# Fitting a minibinder to a hemerythrin family protein

The target is a hemerythrin family protein from *Treponema* sp. Its site is largely helical, with hydrophobic side chains among polar and charged ones. All structures and binding effects described here come from computation, and none is an experimental measurement.

Target sequence: MNTLTSSVTNLTDDKDLIRWDTKFALGIPIIDEQHKHLVELCNKVYTEVLASRLKYENDKNAQWQNAMAGTLKECVNYVATHFSNEEKIMKLVGYEQFSEHKNRHDEFTKKVLETAKGFESMDFSDAIKFCKFLYEWILSHIAHEDKLYVKKVLEYKKI

Starting minibinder, 94 residues: DDDDDDDSSSSESRARYFAIFQRALNALDEIFDKLERRPNGPRDPRYERARAYAARLLARLFDGPDFDDGVYSESDAEDFVDSIVDLLDSVPDN

The two are predicted to dock like this:
């Protein structure tokens, strides 16, 4: 756990791209691929914010946010789809902390949607902070909360 | 650029695997929902057996093909769907 936590902490001090690492894998290929894709979408949003900054930083009339609407929508939709799938799995395996886990999903989804609604008024600094928030939350959630339900799933593979 | 063909094939295999997983998960969730809506659904002595059986069926997909190798077949997926249908048929509507 310290390795995963240290990676998240180090990334908050790093100004480079966010990267998936196999150390984040929980051991169920379909779930691990969904987590990887989610991280890649977060990185795509971040990369596009940085590219937009380089192009439009000195153009106060630029509506750079419009160029990103598709990528942001893709990220938001994938978060919702991924959480819905995890919640179905948790119910099926009888995961005892399902309600608490779903509440965290709902709280994060609500914050992402509220932020996306205000995206047209964001400056680059706020957009970068949002991207870092997405990445840090997702990796922490995988490391500390998703690990628990996946452990329950893996018990069924042994039966 | 020989690697492009391999990457394209792996990407198609991932998409097919995800589609099969999604259909199976949705079907199992629907079965579980039917069981919960029955009179005394969660209190039926067979409820835990049905849920455990459904979880074992889903876990077979988790043992499926190595995602990168694309080993999971459409025949495996159809067998799994047939198992889901059998499970659904074994749960009374009443």
């Amino acid at each position: 756990m310290n390795t995963l936590t240290s990676s998240v902490t180090n990334l908050t001090d790093d100004k480079d791209l966010i990267r998936w690492d196999t150390k984040f894998a929980l051991g169920i290929p379909i779930i691990d691929e969904q987590h990887k894709h989610l991280v890649e979408l977060c990185n795509k949003v971040y990369t596009e914010v940085l590219a937009s900054r380089l192009k439009y930083e000195n153009d106060k009339n630029a509506q750079w946010q419009n160029a990103m609407a598709g990528t942001l929508k893709e990220c938001v939709n994938y978060v919702a789809t991924h959480f819905s799938n995890e919640e179905k799995i948790m119910k099926l395996v009888g995961y005892e902390q399902f309600s608490e886990h779903k509440n965290r999903h709902d709280e994060f989804t609500k914050k992402v949607l509220e932020t996306a609604k205000g995206f047209e008024s964001m400056d680059f600094s706020d957009a970068i902070k949002f991207c870092k928030f997405l990445y840090e939350w997702i990796l922490s959630h995988i490391a500390h909360e998703d690990k628990l339900y996946v452990k329950k799933v893996l018990e069924y593979k042994k039966i | 650029d020989d690697d492009d063909d391999d990457d394209s094939s792996s990407s198609e295999s991932r998409a097919r695997y995800f589609a099969i997983f999604q259909r199976a998960l949705n079907a199992l969730d629907e079965i579980f929902d039917k069981l919960e809506r029955r009179p005394n659904g969660p209190r039926d002595p067979r409820y835990e057996r049905a849920r455990a059986y459904a979880a074992r069926l889903l876990a077979r997909l988790f043992d499926g093909p190595d995602f990168d190798d694309g080993v999971y077949s459409e025949s495996d997926a159809e067998d799994f769907v047939d198992s889901i249908v059998d499970l659904l048929d074994s749960v009374p509507d009443n």

Initially, the binder's first helix lies against target I30, E33 and the stretch from N85 to L92, while its second reaches target V153, Y156 and K157. Each candidate carries substitutions in the binder and is compared with its parent, the best design so far.

## 1. L25N/D63N

In the first helix, L25 rests against target N85, K88 and I89; in the second, D63 forms a salt bridge with target K157. Changing both to asparagine is predicted to weaken binding greatly. No reliable pose emerges, so lost hydrophobic packing and the lost charge pair are both possible causes.

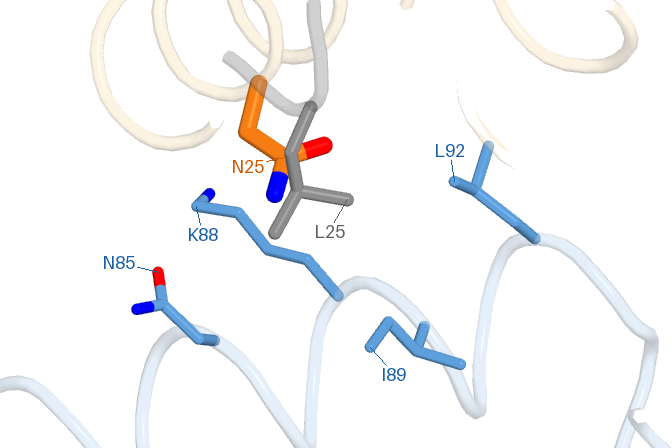
L25N beside target N85, K88, I89 and L92, with the old side chain gray, the new one orange and target residues blue. Each close-up shows one of several predicted models, with close polar atoms joined by dashes; a bond that most other predictions lack is treated as absent in the text.

## 2. L25S/A55I

L25 changes again, now alongside A55, which touches target Y156. This pair is computed to be strongly unfavorable, and the binder cannot be placed with confidence. Both candidates make position 25 polar, suggesting that it needs a hydrophobic side chain, though neither isolates that change.

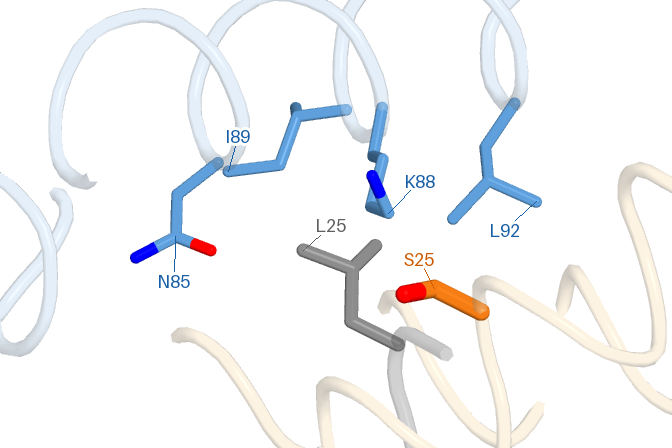
L25S with target N85, K88, I89 and L92.

## 3. N26D

N26, in the first helix, hydrogen-bonds to target K88. Aspartate here is expected to help, and this candidate becomes the parent. The hydrogen bond becomes a salt bridge, probably a gain because aspartate keeps asparagine's shape while adding a charge opposite to the lysine's. Binder L58 also gains contacts with target L92 and Y156.

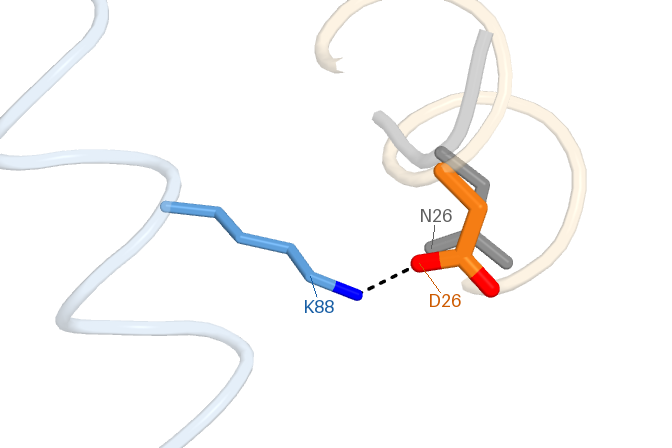
N26D next to target K88.

## 4. R14L/D29E

Binder R14 forms salt bridges with target E33 and E40, despite the nearby positive charge of target K36. Binder D29 leans on target K88 and pairs with K91. Together, the substitutions are expected to hurt badly. L14 only grazes E33, and the longer E29 pairs with K88 instead of K91. Either disturbance of the charge pairing could be responsible.

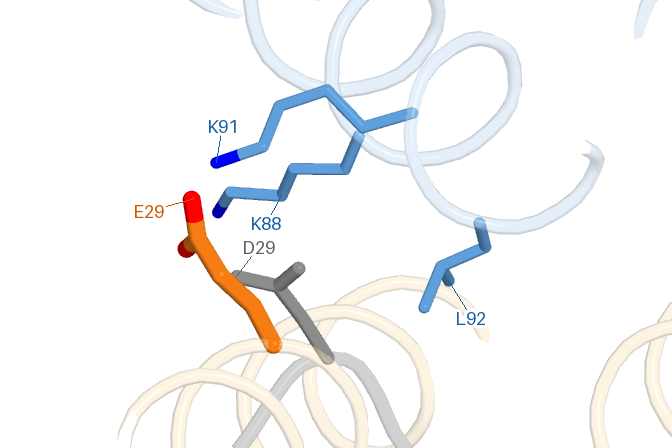
D29E with target K88, K91 and L92.

## 5. A55V

In the parent, A55 of the second helix only brushes target Y156. Valine is predicted to weaken binding. It reaches target L92, V93 and Y156, but binder L58 loses its hold on L92 and Y156. The branched side chain may be displacing a neighbor that fills this space better.

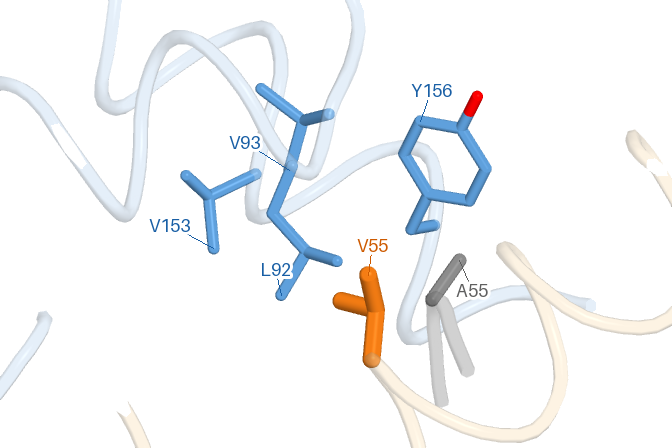
A55V among target L92, V93, V153 and Y156, with the old binder overlaid on the new pose.

## 6. F18Y/L58I

Binder F18 lies against target Q34 and Y78, and L58 against target L92 and Y156. Predicted binding is essentially unchanged, so the parent stays. Y18 now meets target I30, while I58 meets V93, Y156 and K157. Keeping one side chain aromatic and the other aliphatic may explain the tolerance, although opposing effects could also cancel.

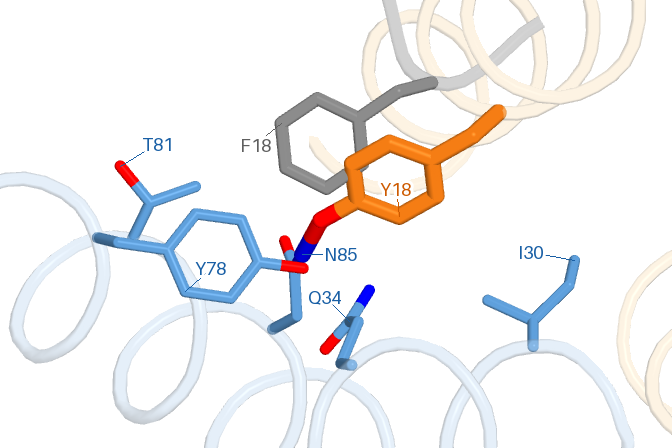
F18Y with target I30, Q34, Y78, T81 and N85.

## 7. F21L/L58N

F21, which contacts target I30 and N85 from the first helix, changes together with L58. The computed effect is highly unfavorable. The binder shifts, leaving L21 scarcely in reach of I30, while N58 touches target Y156 and hydrogen-bonds to the backbone of V153. That bond may be poor compensation for losing leucine on a hydrophobic surface, but F21L could contribute too.

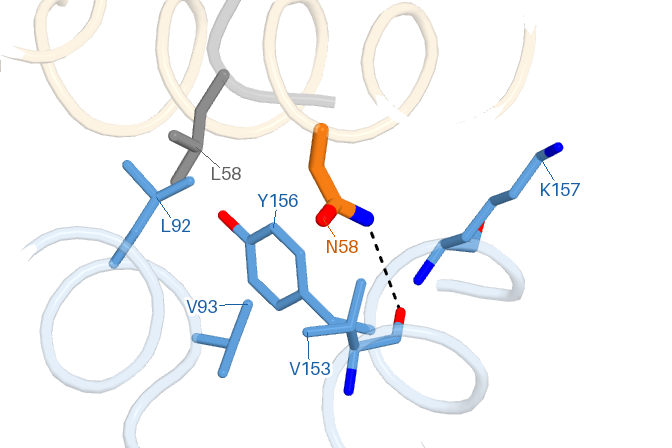
L58N with target L92, V93, V153, Y156 and K157.

## 8. F18S

This substitution removes the ring that rests on target Q34 and Y78. It is expected to hurt. Serine makes only glancing contact with target I30. Since the candidate with tyrosine holds level, position 18 seems to need enough bulk to reach the target.

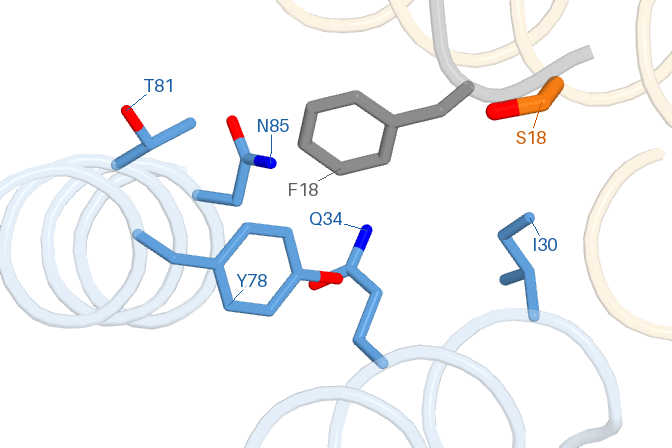
F18S with target I30, Q34, Y78, T81 and N85.

## 9. L28R

L28, in the first helix, has only marginal contact with target L92. Arginine is predicted to weaken binding sharply, and no dependable pose is found. The old contact hardly explains so large an effect; perhaps a long, charged side chain disrupts the binder's own packing or fits poorly beside L92.

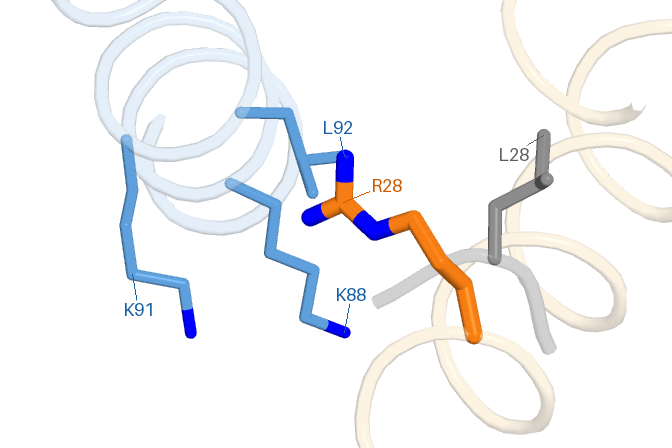
L28R near target K88, K91 and L92, with the variant overlaid on the parent's pose.

## 10. A59I/F62R

Both positions lie in the second helix, where A59 touches target Y156 and F62 spreads across target I89, V93, V153, Y156 and K157. The pair is computed to be favorable and is carried forward.

In a shifted pose, I59 keeps the Y156 contact, while R62 lies along target V153 and L154 and hydrogen-bonds to the backbone of Y156 and K157. Binder L58 gains target V93, and binder L61 gains I89. Arginine plausibly suits this junction of helix and loop because its stem can pack while its tip donates hydrogen bonds. The larger isoleucine may matter as well, and their contributions cannot be separated.

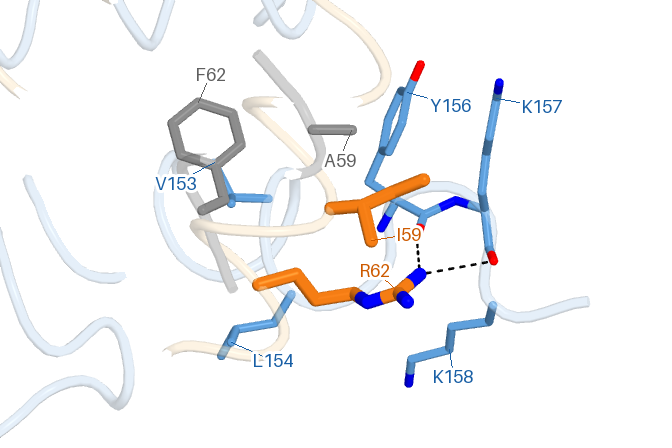
A59I/F62R with target V153, L154, Y156, K157 and K158, the old binder overlaid on the new pose.

## 11. F21H

In the new parent, F21 sits against target I30. Histidine is predicted to strengthen binding, and this candidate takes over as parent. H21 has no persistent contact with the target, so the contacts do not explain the gain.

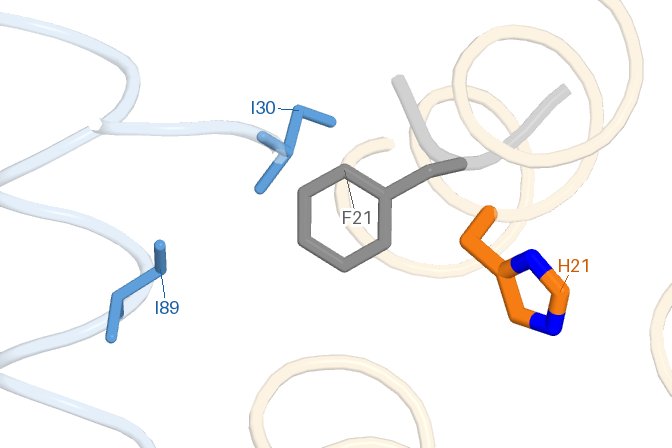
F21H with target I30 and I89.

## 12. F32R/G64P

F32, in the first helix, covers target L92, and the loop residue G64 just skims target P29. A large loss of binding is predicted. The binder moves, with R32 touching L92 and the like-charged target K91, and P64 making no lasting contact. Charge repulsion and a stiffened loop are both plausible causes.

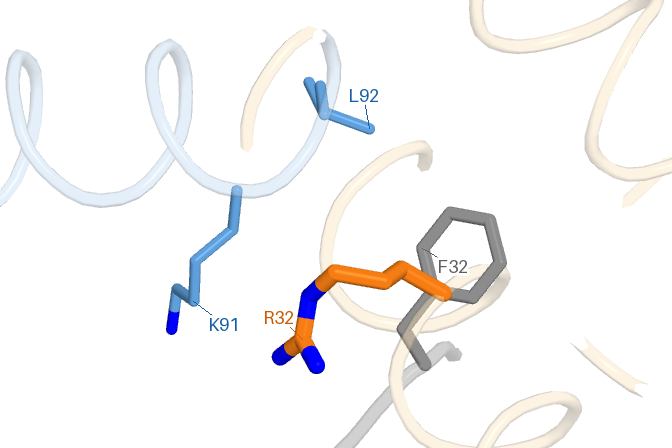
F32R beside target K91 and L92.

## 13. F32R

Here the ring on target L92 is replaced while G64 stays. This too is computed to be strongly unfavorable, so F32R is damaging without the proline. Again the pose shifts and R32 sits by target K91; binder L25 and L58 both lose L92, and L58 also loses V93. Trading a hydrophobic ring for a repelling charge appears to unsettle packing across both helices.

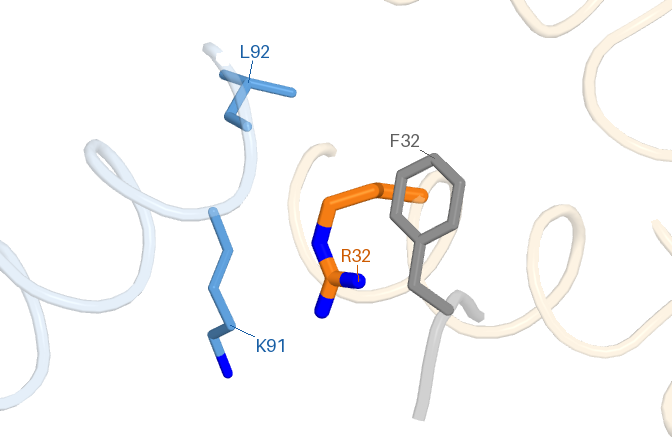
F32R as a single substitution, with target K91 and L92.

## 14. D76E

D76 lies in the third helix and has no regular partner on the target. Glutamate is expected to make little difference and is not kept. It also makes no stable contact, and the charge is conserved, which probably explains the result.

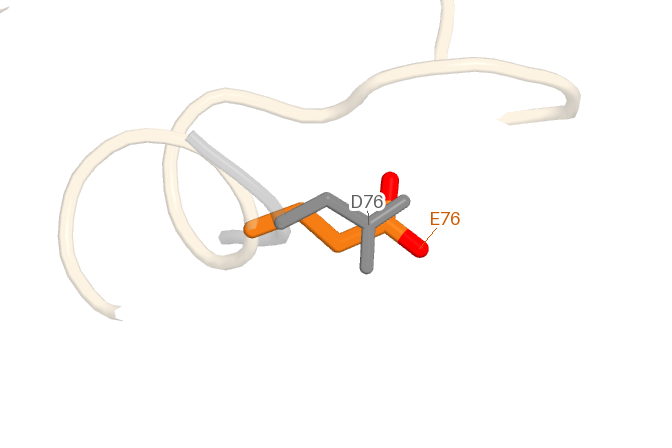
D76E, with no target residue near enough to draw.

## 15. P65A

The loop residue P65 rests on target P29. Alanine is computed to be roughly neutral, and the parent is retained. A65 keeps the same contact, suggesting that a small nonpolar side chain suffices.

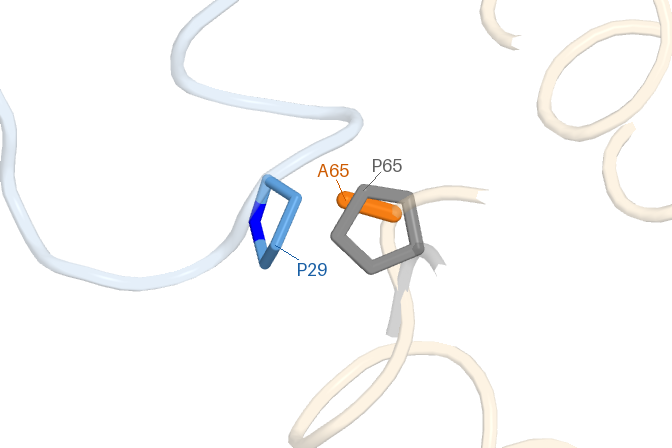
P65A against target P29.

## The final design

Candidate 11 is the best overall. It carries F21H/N26D/A59I/F62R, has a confidently modelled interface and is predicted to bind far better than the starting design.

Final sequence: DDDDDDDSSSSESRARYFAIHQRALDALDEIFDKLERRPNGPRDPRYERARAYAARLLIRLRDGPDFDDGVYSESDAEDFVDSIVDLLDSVPDN

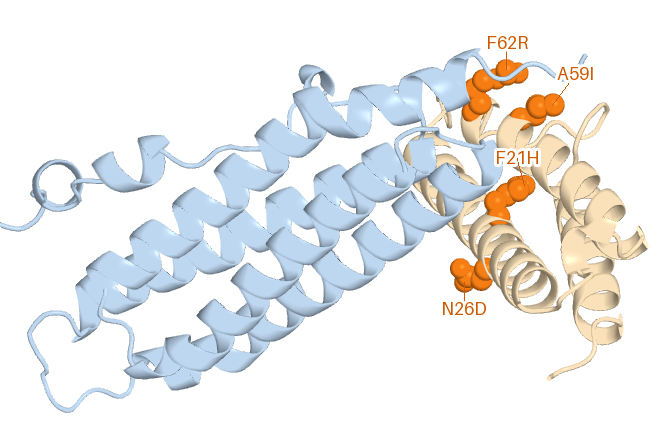
The final complex, with the target pale blue, the binder pale orange and side chains that differ from the start as orange spheres.

## What this target wants from a binder

The predictions favor hydrophobic coverage of target I89, L92, V93 and Y156, supplied by binder L25, F32, L58, I59 and L61, with a small alanine at 55. They also favor an aromatic residue at binder position 18, which finally rests on target P29, I30 and E33.

Around this patch, binder D26 and D29 pair with target K88 and K91, and binder Q22 hydrogen-bonds to target N85. Arginine at 62, introduced with isoleucine at 59, reaches the backbone of target Y156. Histidine is preferred to phenylalanine at 21, for reasons that remain unclear.

The clearest things to avoid in the binder are arginine at 28 or 32, serine at 18 and valine at 55. Polar residues at 25 or 58 and disturbed salt bridges at 14 and 29 also look unfavorable, although that evidence comes only from paired substitutions.